The binding site on 30S ribosomal protein S15 posed a problem of mixed chemistry. Its helices displayed leucine, isoleucine and aromatic side chains among many lysines and arginines, with a small acidic patch alongside. A binder had to cover nonpolar surface while accommodating charged groups that are costly to remove from water.

Target sequence: MEEVQKQVNPEEVKQIILDLWKKGYTKSDIGRILKEEYNIYDIRDVLGKKLSMVLEELGVKEDIPEDLLFLFRKAFRIMKHLERNKHDPHAKKALERVESQIKILIRYYIRKKKLPSNFRYSRGIVKIYGST

Starting minibinder, 77 residues: GLEEAEEFFVALLKSAGFTDEEVEEFLREARQALEEFIELMRKYGDDGDYFRYEIEEFYFLIMDEMLEEFLERRRRQ

The predicted pose of the binder on its target:
Amino acid sequence: MEEVQKQVNPEEVKQIILDLWKKGYTKSDIGRILKEEYNIYDIRDVLGKKLSMVLEELGVKEDIPEDLLFLFRKAFRIMKHLERNKHDPHAKKALERVESQIKILIRYYIRKKKLPSNFRYSRGIVKIYGST
Amino acid sequence: GLEEAEEFFVALLKSAGFTDEEVEEFLREARQALEEFIELMRKYGDDGDYFRYEIEEFYFLIMDEMLEEFLERRRRQ
């Protein structure tokens, strides 16, 4: 059974990926969309490389890893809640927990050379990345 | 693997005067944090298979970061 694979042009797949990225979809979302709407279960079968490498070839630069970005966005939401609700001990504990998770991921990604060695956590960085 | 990383931190905490109950609390928190990161990496991690080969290194990082907070709790008491 080869009918599905003949309908998948590598250049068309690259353009779909780029278009979705430009719309603000994450790599996880793009992978899900390719699977659900385009029947591409493994882009390596079509393009011979991982999604992260395909994005790099298309000139897309990821500023920070997606899981770290998720944590920055989570911390930002808690910080905004605390600005409106200054006395919320549960939210303070939640923010401390997320900040701990962020610090751990930063140390990990510095070791993996996905973040520069001088990358440091600050609440300013949370406001920059987490407001997007 | 994971037990060896735990043994290191258990010995360190006991040498610093923490009780068996405090050490058990530390380990419970570390294990829960690891489970939360596993779920996060499964959902959002790049190339999900490589994380499995690095889980012991990652667990060590979790416990190392938690150690400072755990020592600070004792200072505040």

All structures and outcomes described here were computed by a predictive model, and none was measured in the laboratory.

In the starting model, binder Phe37, Phe58, Leu61 and Ile62 covered the target surface around Ile104, Leu105 and Tyr108, while binder Leu40 and Tyr44 lay against target Asp67 and Phe70. Acidic side chains from the binder's second and third helices and the loop between them paired with the surrounding basic residues. Each step altered the best design so far, called the parent, and was judged against it. All substitutions were in the binder.

## Step 1: Phe37→Glu

Phe37→Glu, in the second helix, gave a poorer predicted binder. The ring had rested against target Gln101, Ile104 and Leu105, and without it the binder could not be placed reliably. A carboxylate was probably ill suited to this largely nonpolar surface.

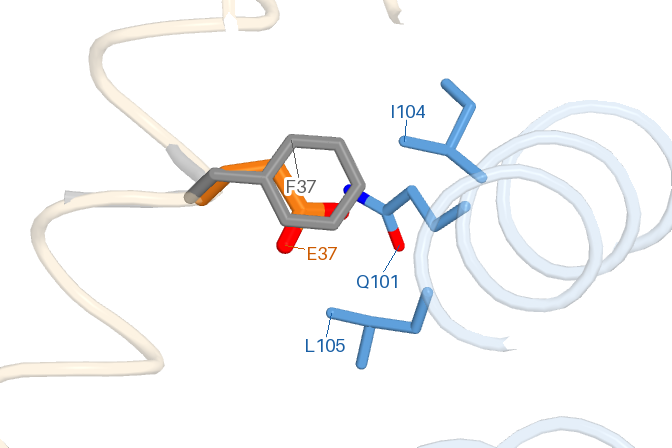
Phe37→Glu laid onto the parent's pose, with the old side chain gray, the new one orange, and target Gln101, Ile104 and Leu105 blue. Throughout, dashed lines are the polar contacts of just the one model drawn; the text counts only contacts that most of the models share.

## Step 2: Tyr44→Phe

The loop substitution Tyr44→Phe was favored by the calculation and carried forward. Both rings lay against target Glu66, Asp67 and Phe70, although binder Asp46 lost its salt bridge to target Lys27. Removing the hydroxyl may have lowered the cost of burying the ring.

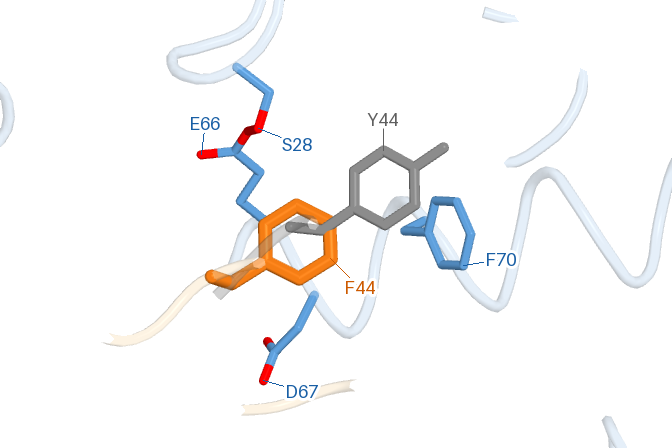
Tyr44→Phe beside target Ser28, Glu66, Asp67 and Phe70.

## Step 3: Phe44→Gln

With Phe44→Gln, the design was predicted to bind worse. No dependable arrangement of the complex emerged, suggesting that a flexible amide could not replace the ring against target Glu66, Asp67 and Phe70.

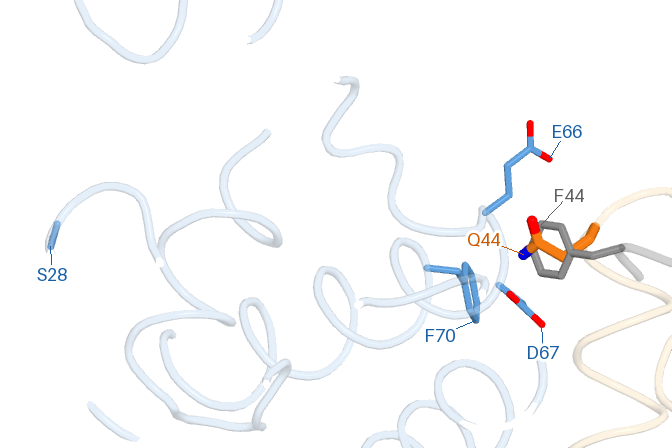
Phe44→Gln near target Glu66, Asp67 and Phe70.

## Step 4: Ala33→Phe

Ala33→Phe produced a better predicted binder, which became the parent. The alanine, in the second helix, had made no consistent contact, whereas the ring reached target Ser100. The larger side chain probably extended the covered surface.

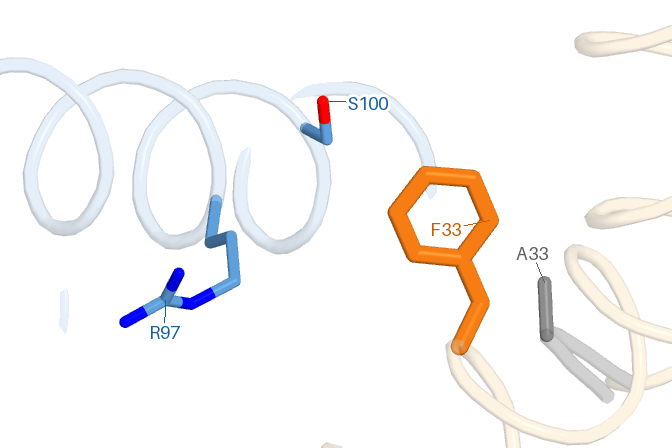
Ala33→Phe with target Arg97 and Ser100.

## Step 5: Asp47→Leu

The predicted effect of Asp47→Leu was strongly negative. The loop aspartate had only grazed target Lys27 and Leu51, while leucine settled against target Asp67. Binder Tyr50 gained contact with target Tyr108, but hydrogen bonds were lost from binder Tyr53 to target Asp67 and from the binder's Glu54 backbone to target Tyr108. The cost may have come from rearranging the loop.

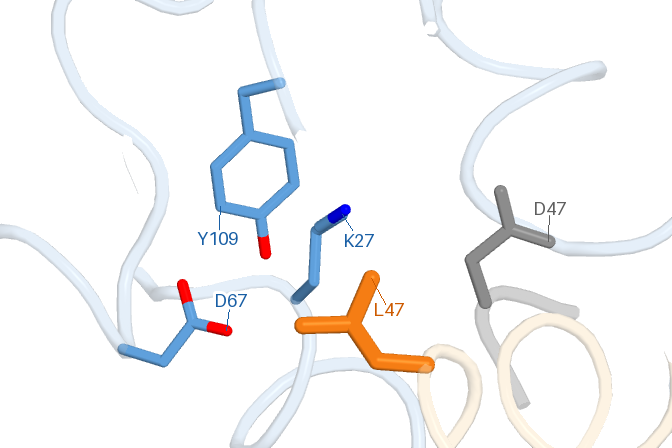
Asp47→Leu near target Lys27, Asp67 and Tyr109, with the parent laid onto the new pose.

## Step 6: Asp47→Trp

Asp47→Trp was disfavored by the calculation. The indole found no lasting partner in place of the aspartate's slight contacts. Together with the leucine result, this suggested that the loop preferred a small, charged residue here.

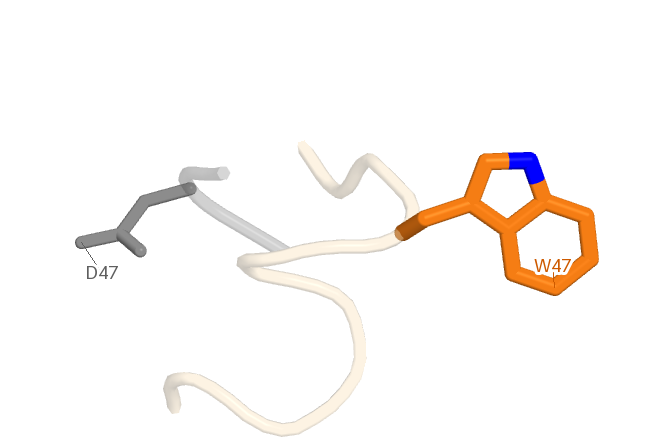
Asp47→Trp, with the parent laid onto the new pose and no target residue close enough to draw.

## Step 7: Glu57→Arg

Glu57→Arg, in the third helix, was predicted to bind far more weakly. The glutamate had lain against target Tyr108 and formed salt bridges with target Arg111 and Lys112. Reversing its charge presumably turned attraction into repulsion, and the binder's placement became uncertain.

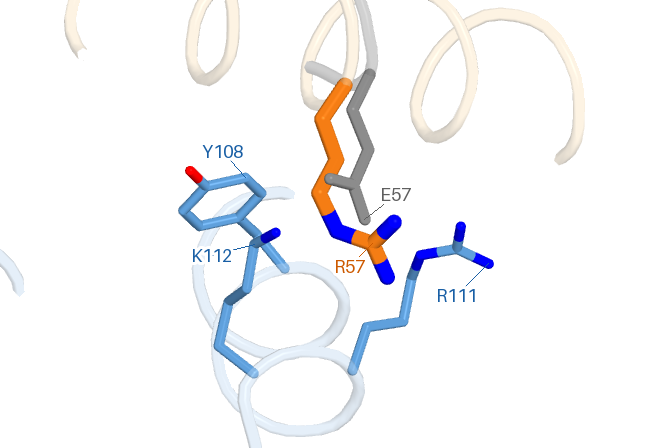
Glu57→Arg laid onto the parent's pose, beside target Tyr108, Arg111 and Lys112.

## Step 8: Glu65→Tyr

Glu65→Tyr was predicted to bind more tightly and was kept. This third-helix glutamate had touched target Ile104 and paired with target Arg107. Tyrosine gave up the salt bridge but spread across target Ser100, Lys103, Ile104 and Arg107, hydrogen bonding to the serine. Lysine and arginine have long hydrocarbon stems that can support a ring, and the broader contact probably outweighed the lost charge.

Elsewhere, binder Phe33 reached target Ile104 and binder Asp49 formed hydrogen bonds with target Ser52, while binder Leu61 left target Arg107.

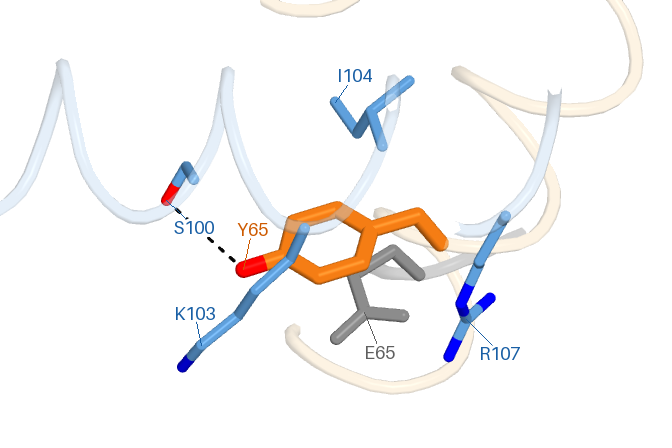
Glu65→Tyr among target Ser100, Lys103, Ile104 and Arg107.

## Step 9: Phe44→Tyr/Asp47→Trp

Phe44→Tyr/Asp47→Trp made a poorer predicted binder. Tyrosine kept the phenylalanine's neighbors, while tryptophan again found no steady partner. The binder shifted: its Phe37 gained target Leu105 and its Glu54 hydrogen bonded to target Tyr108, but its Lys43 and Asp49 lost target Phe70 and Ser52, respectively. Each incoming residue had been the less favored option earlier, though their shares here could not be separated.

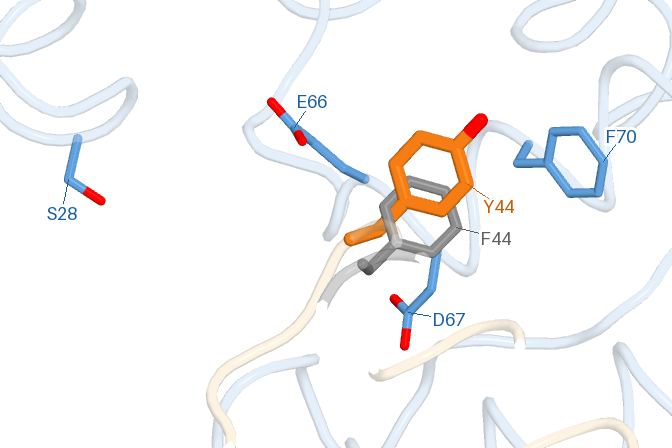
Phe44→Tyr with target Glu66, Asp67 and Phe70.

## Step 10: Phe44→His

Phe44→His was strongly disfavored by the calculation. Histidine retained target Asp67 and Phe70 but no longer reached Glu66. Binder Lys43 and Asp49 again lost their partners, although binder Asp46 and Glu54 gained hydrogen bonds to target Ser52 and Tyr108, respectively. Tyrosine, glutamine and histidine had all fallen short of phenylalanine, implying a preference for a wholly nonpolar ring.

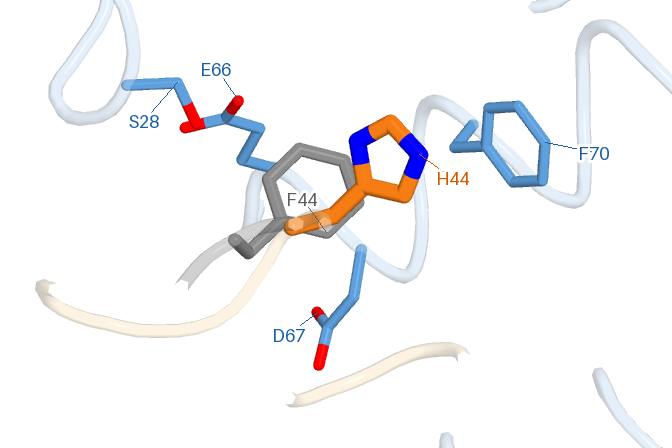
Phe44→His beside target Glu66, Asp67 and Phe70.

## Step 11: Leu61→Arg

With Leu61→Arg, the design was predicted to bind much worse. Leucine had extended from the third helix to target Tyr108 and Arg111, whereas the variant had no well-defined placement. A positive charge was probably repelled by this basic stretch of the target.

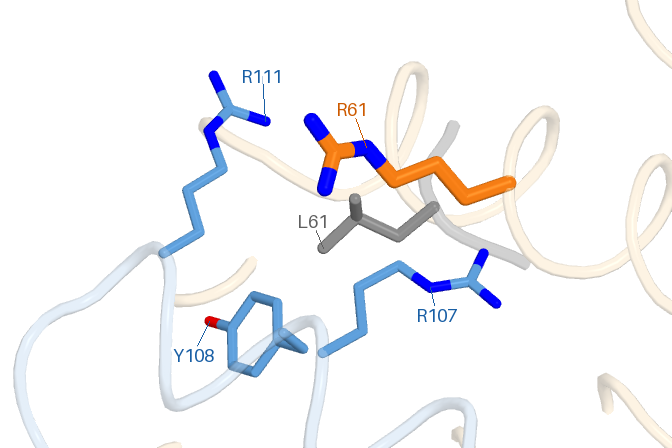
Leu61→Arg near target Arg107, Tyr108 and Arg111.

## Step 12: Met41→Gln

The predicted effect of Met41→Gln, in the second helix, was positive, and the variant became the parent. Methionine had made no sustained contact, and glutamine only brushed target Asp67, Leu105 and Tyr109. Binder Phe37 gained target Leu105, while binder Asp49 lost its bonds to target Ser52 and binder Ile62 left target Ile104. These mixed changes did not clearly explain the gain.

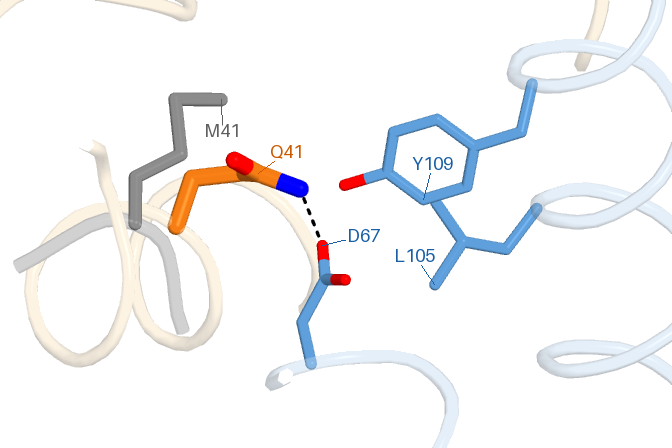
Met41→Gln with target Asp67, Leu105 and Tyr109.

## Step 13: Phe58→Met/Leu61→Val

Phe58→Met/Leu61→Val was predicted to bind better, and both substitutions were retained. Methionine kept target Tyr108 but relinquished Leu105, while valine added target Arg107 to the leucine's contacts with Tyr108 and Arg111. Binder Arg52, Glu57 and Ile62 also came to rest against target Asp67, Tyr108 and Ile104, respectively. Smaller side chains may have let the third helix seat more closely, but neither substitution was tested alone.

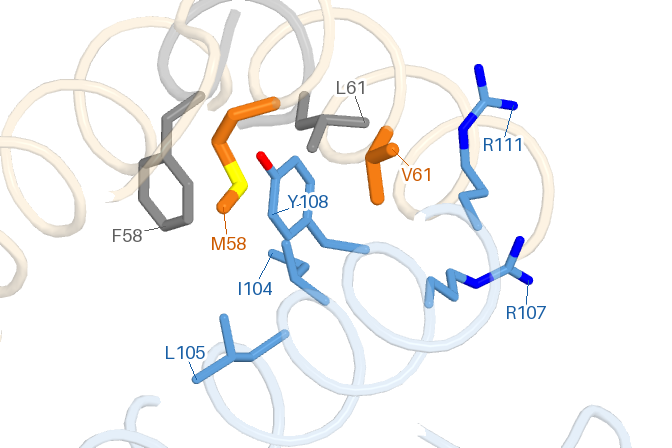
Phe58→Met/Leu61→Val beside target Ile104, Leu105, Arg107, Tyr108 and Arg111.

## Step 14: Glu36→Gln/Glu54→Gln

Glu36→Gln/Glu54→Gln was predicted to bind more weakly. In the second helix, Gln36 kept a hydrogen bond to target Gln101, but the salt bridge to target Arg97 became a hydrogen bond. In the loop, Gln54 made the same exchange with target Lys112 and lost the backbone bond to target Tyr108. Binder Arg52 also parted from target Asp67 and Tyr109. Reduced attraction to the basic surface was a plausible cause, though it could not be assigned to either position.

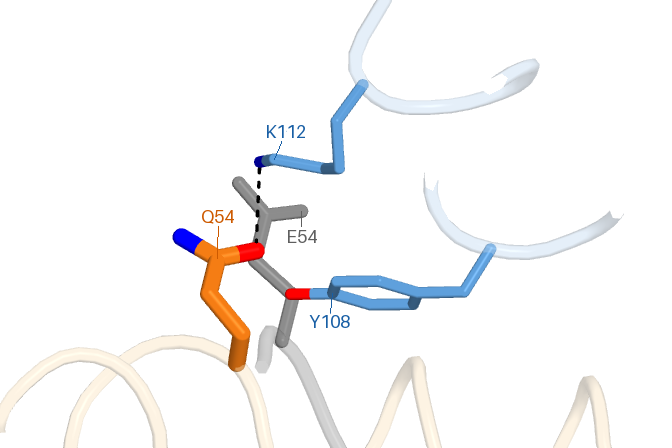
Glu54→Gln near target Tyr108 and Lys112.

## Step 15: Glu54→Asp

The predicted effect of Glu54→Asp was about neutral, so the parent stood. Aspartate kept the backbone hydrogen bond to target Tyr108 but lost the salt bridge to target Lys112, while binder Val61 gained target Ile104. That bridge therefore seemed dispensable, at least while the charge and backbone bond remained.

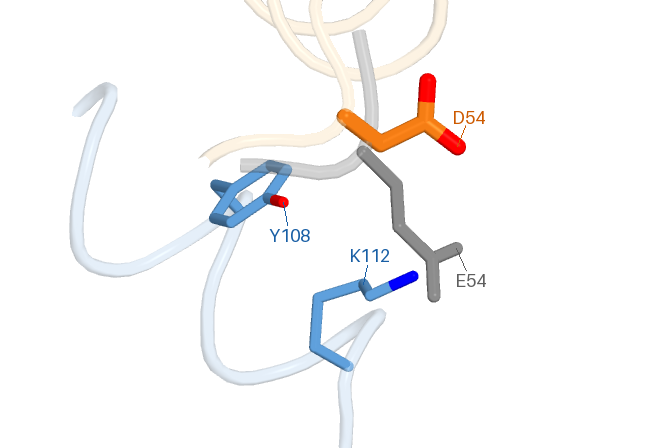
Glu54→Asp with target Tyr108 and Lys112.

## Step 16: Glu29→Leu/Asp46→Gly

The calculation disfavored Glu29→Leu/Asp46→Gly. Binder Glu29, in the second helix, had paired with target Arg97, and binder Asp46, in the loop, with target Lys50. Leucine scarcely reached the arginine and glycine held no contact, although binder Gln32 now met target Arg97. Either lost charge, or added loop flexibility, could have been responsible.

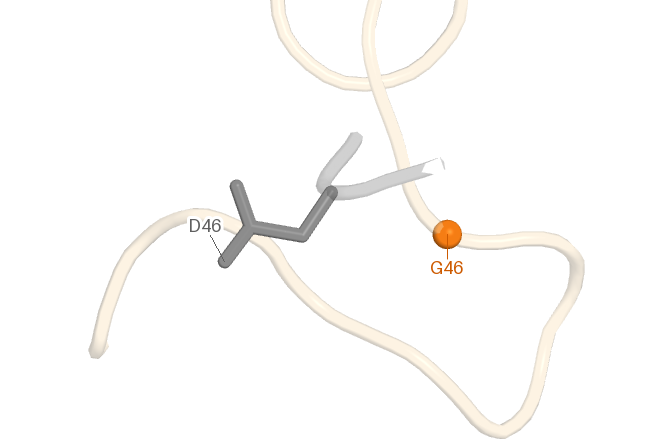
Asp46→Gly, with the parent laid onto the new pose and no target residue near enough to show.

## Step 17: Phe33→Asp

Phe33→Asp yielded a poorer predicted binder. The ring had by now covered target Arg97, Ser100, Gln101 and Ile104, whereas aspartate offered only a salt bridge to Arg97. Binder Glu29 lost its own bridge to that arginine, and binder Tyr65 its hydrogen bond to target Ser100. Like the original alanine, aspartate apparently supplied too little nonpolar surface.

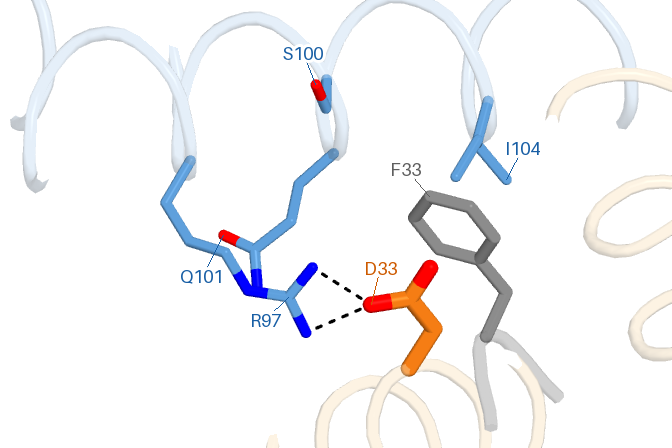
Phe33→Asp among target Arg97, Ser100, Gln101 and Ile104.

## Step 18: Val61→Phe

Val61→Phe was predicted to bind worse. The ring touched target Arg107, Tyr108 and Arg111 just as valine had, but binder Arg52 lost its packing and salt bridge with target Asp67. The added bulk found no new partner and may have disturbed the fit elsewhere.

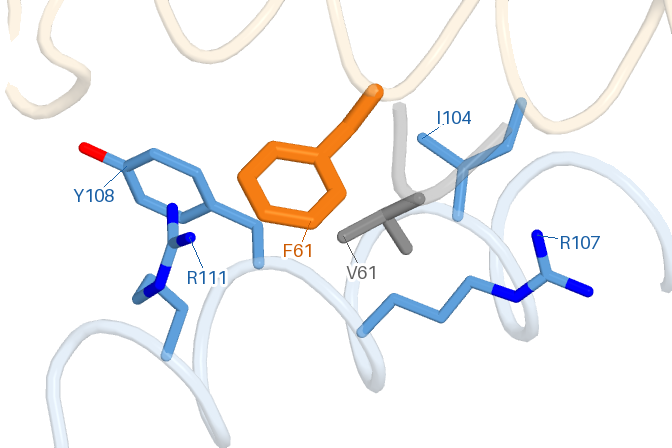
Val61→Phe beside target Ile104, Arg107, Tyr108 and Arg111.

## Step 19: Glu36→Asp

Glu36→Asp left predicted binding essentially unchanged and was not adopted. The shorter acid preserved both the salt bridge to target Arg97 and the hydrogen bond to target Gln101, though binder Glu29 lost its bridge to that arginine. Side-chain length seemed to matter little here.

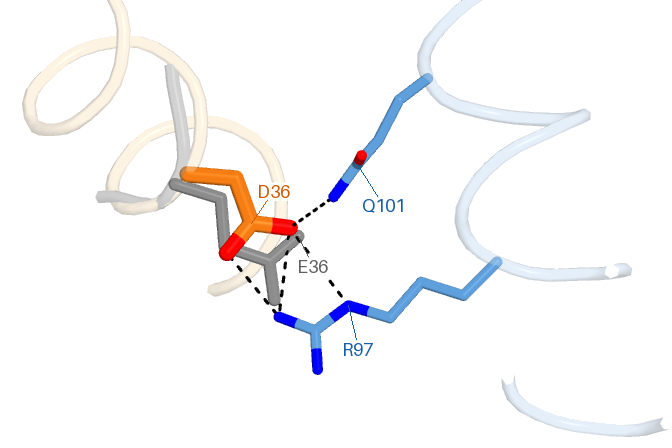
Glu36→Asp with target Arg97 and Gln101.

## The resulting design

The best design arose in step 13 and carried Ala33→Phe/Met41→Gln/Tyr44→Phe/Phe58→Met/Leu61→Val/Glu65→Tyr. It was a far better predicted binder than the start, and its interface was modelled with confidence.

Final sequence: GLEEAEEFFVALLKSAGFTDEEVEEFLREARQFLEEFIELQRKFGDDGDYFRYEIEEMYFVIMDYMLEEFLERRRRQ

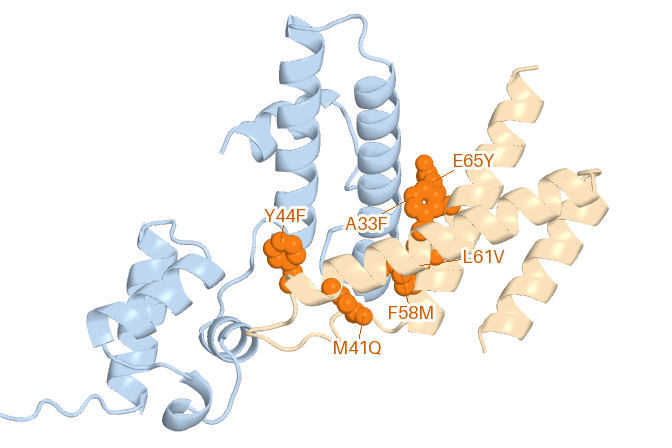
The whole final complex, with the target pale blue, the binder pale orange and the side chains that differ from the start as orange spheres.

## What the target asked of a binder

The predictions favored aromatic rings at binder positions 33, 37 and 65, covering the target helix around Ser100, Gln101 and Ile104. At binder position 44, which joined Leu40 against target Asp67 and Phe70, they preferred phenylalanine to every more polar alternative tried. Beside target Tyr108, the modestly sized binder residues Met58 and Val61 were favored as a pair. Glutamine was preferred to methionine at position 41, for unclear reasons.

Around this core, the predictions favored acidic binder residues, most clearly Glu57 facing target Arg111 and Lys112, and Asp47 in the loop. Either acid served at positions 36 and 54. The changes to avoid in the binder, by the same calculations, were arginine at 57 or 61, an acid replacing the ring at 33 or 37, a bulky ring at 61, a large hydrophobic residue at 47, and the paired removal of acids at 36 and 54 or at 29 and 46.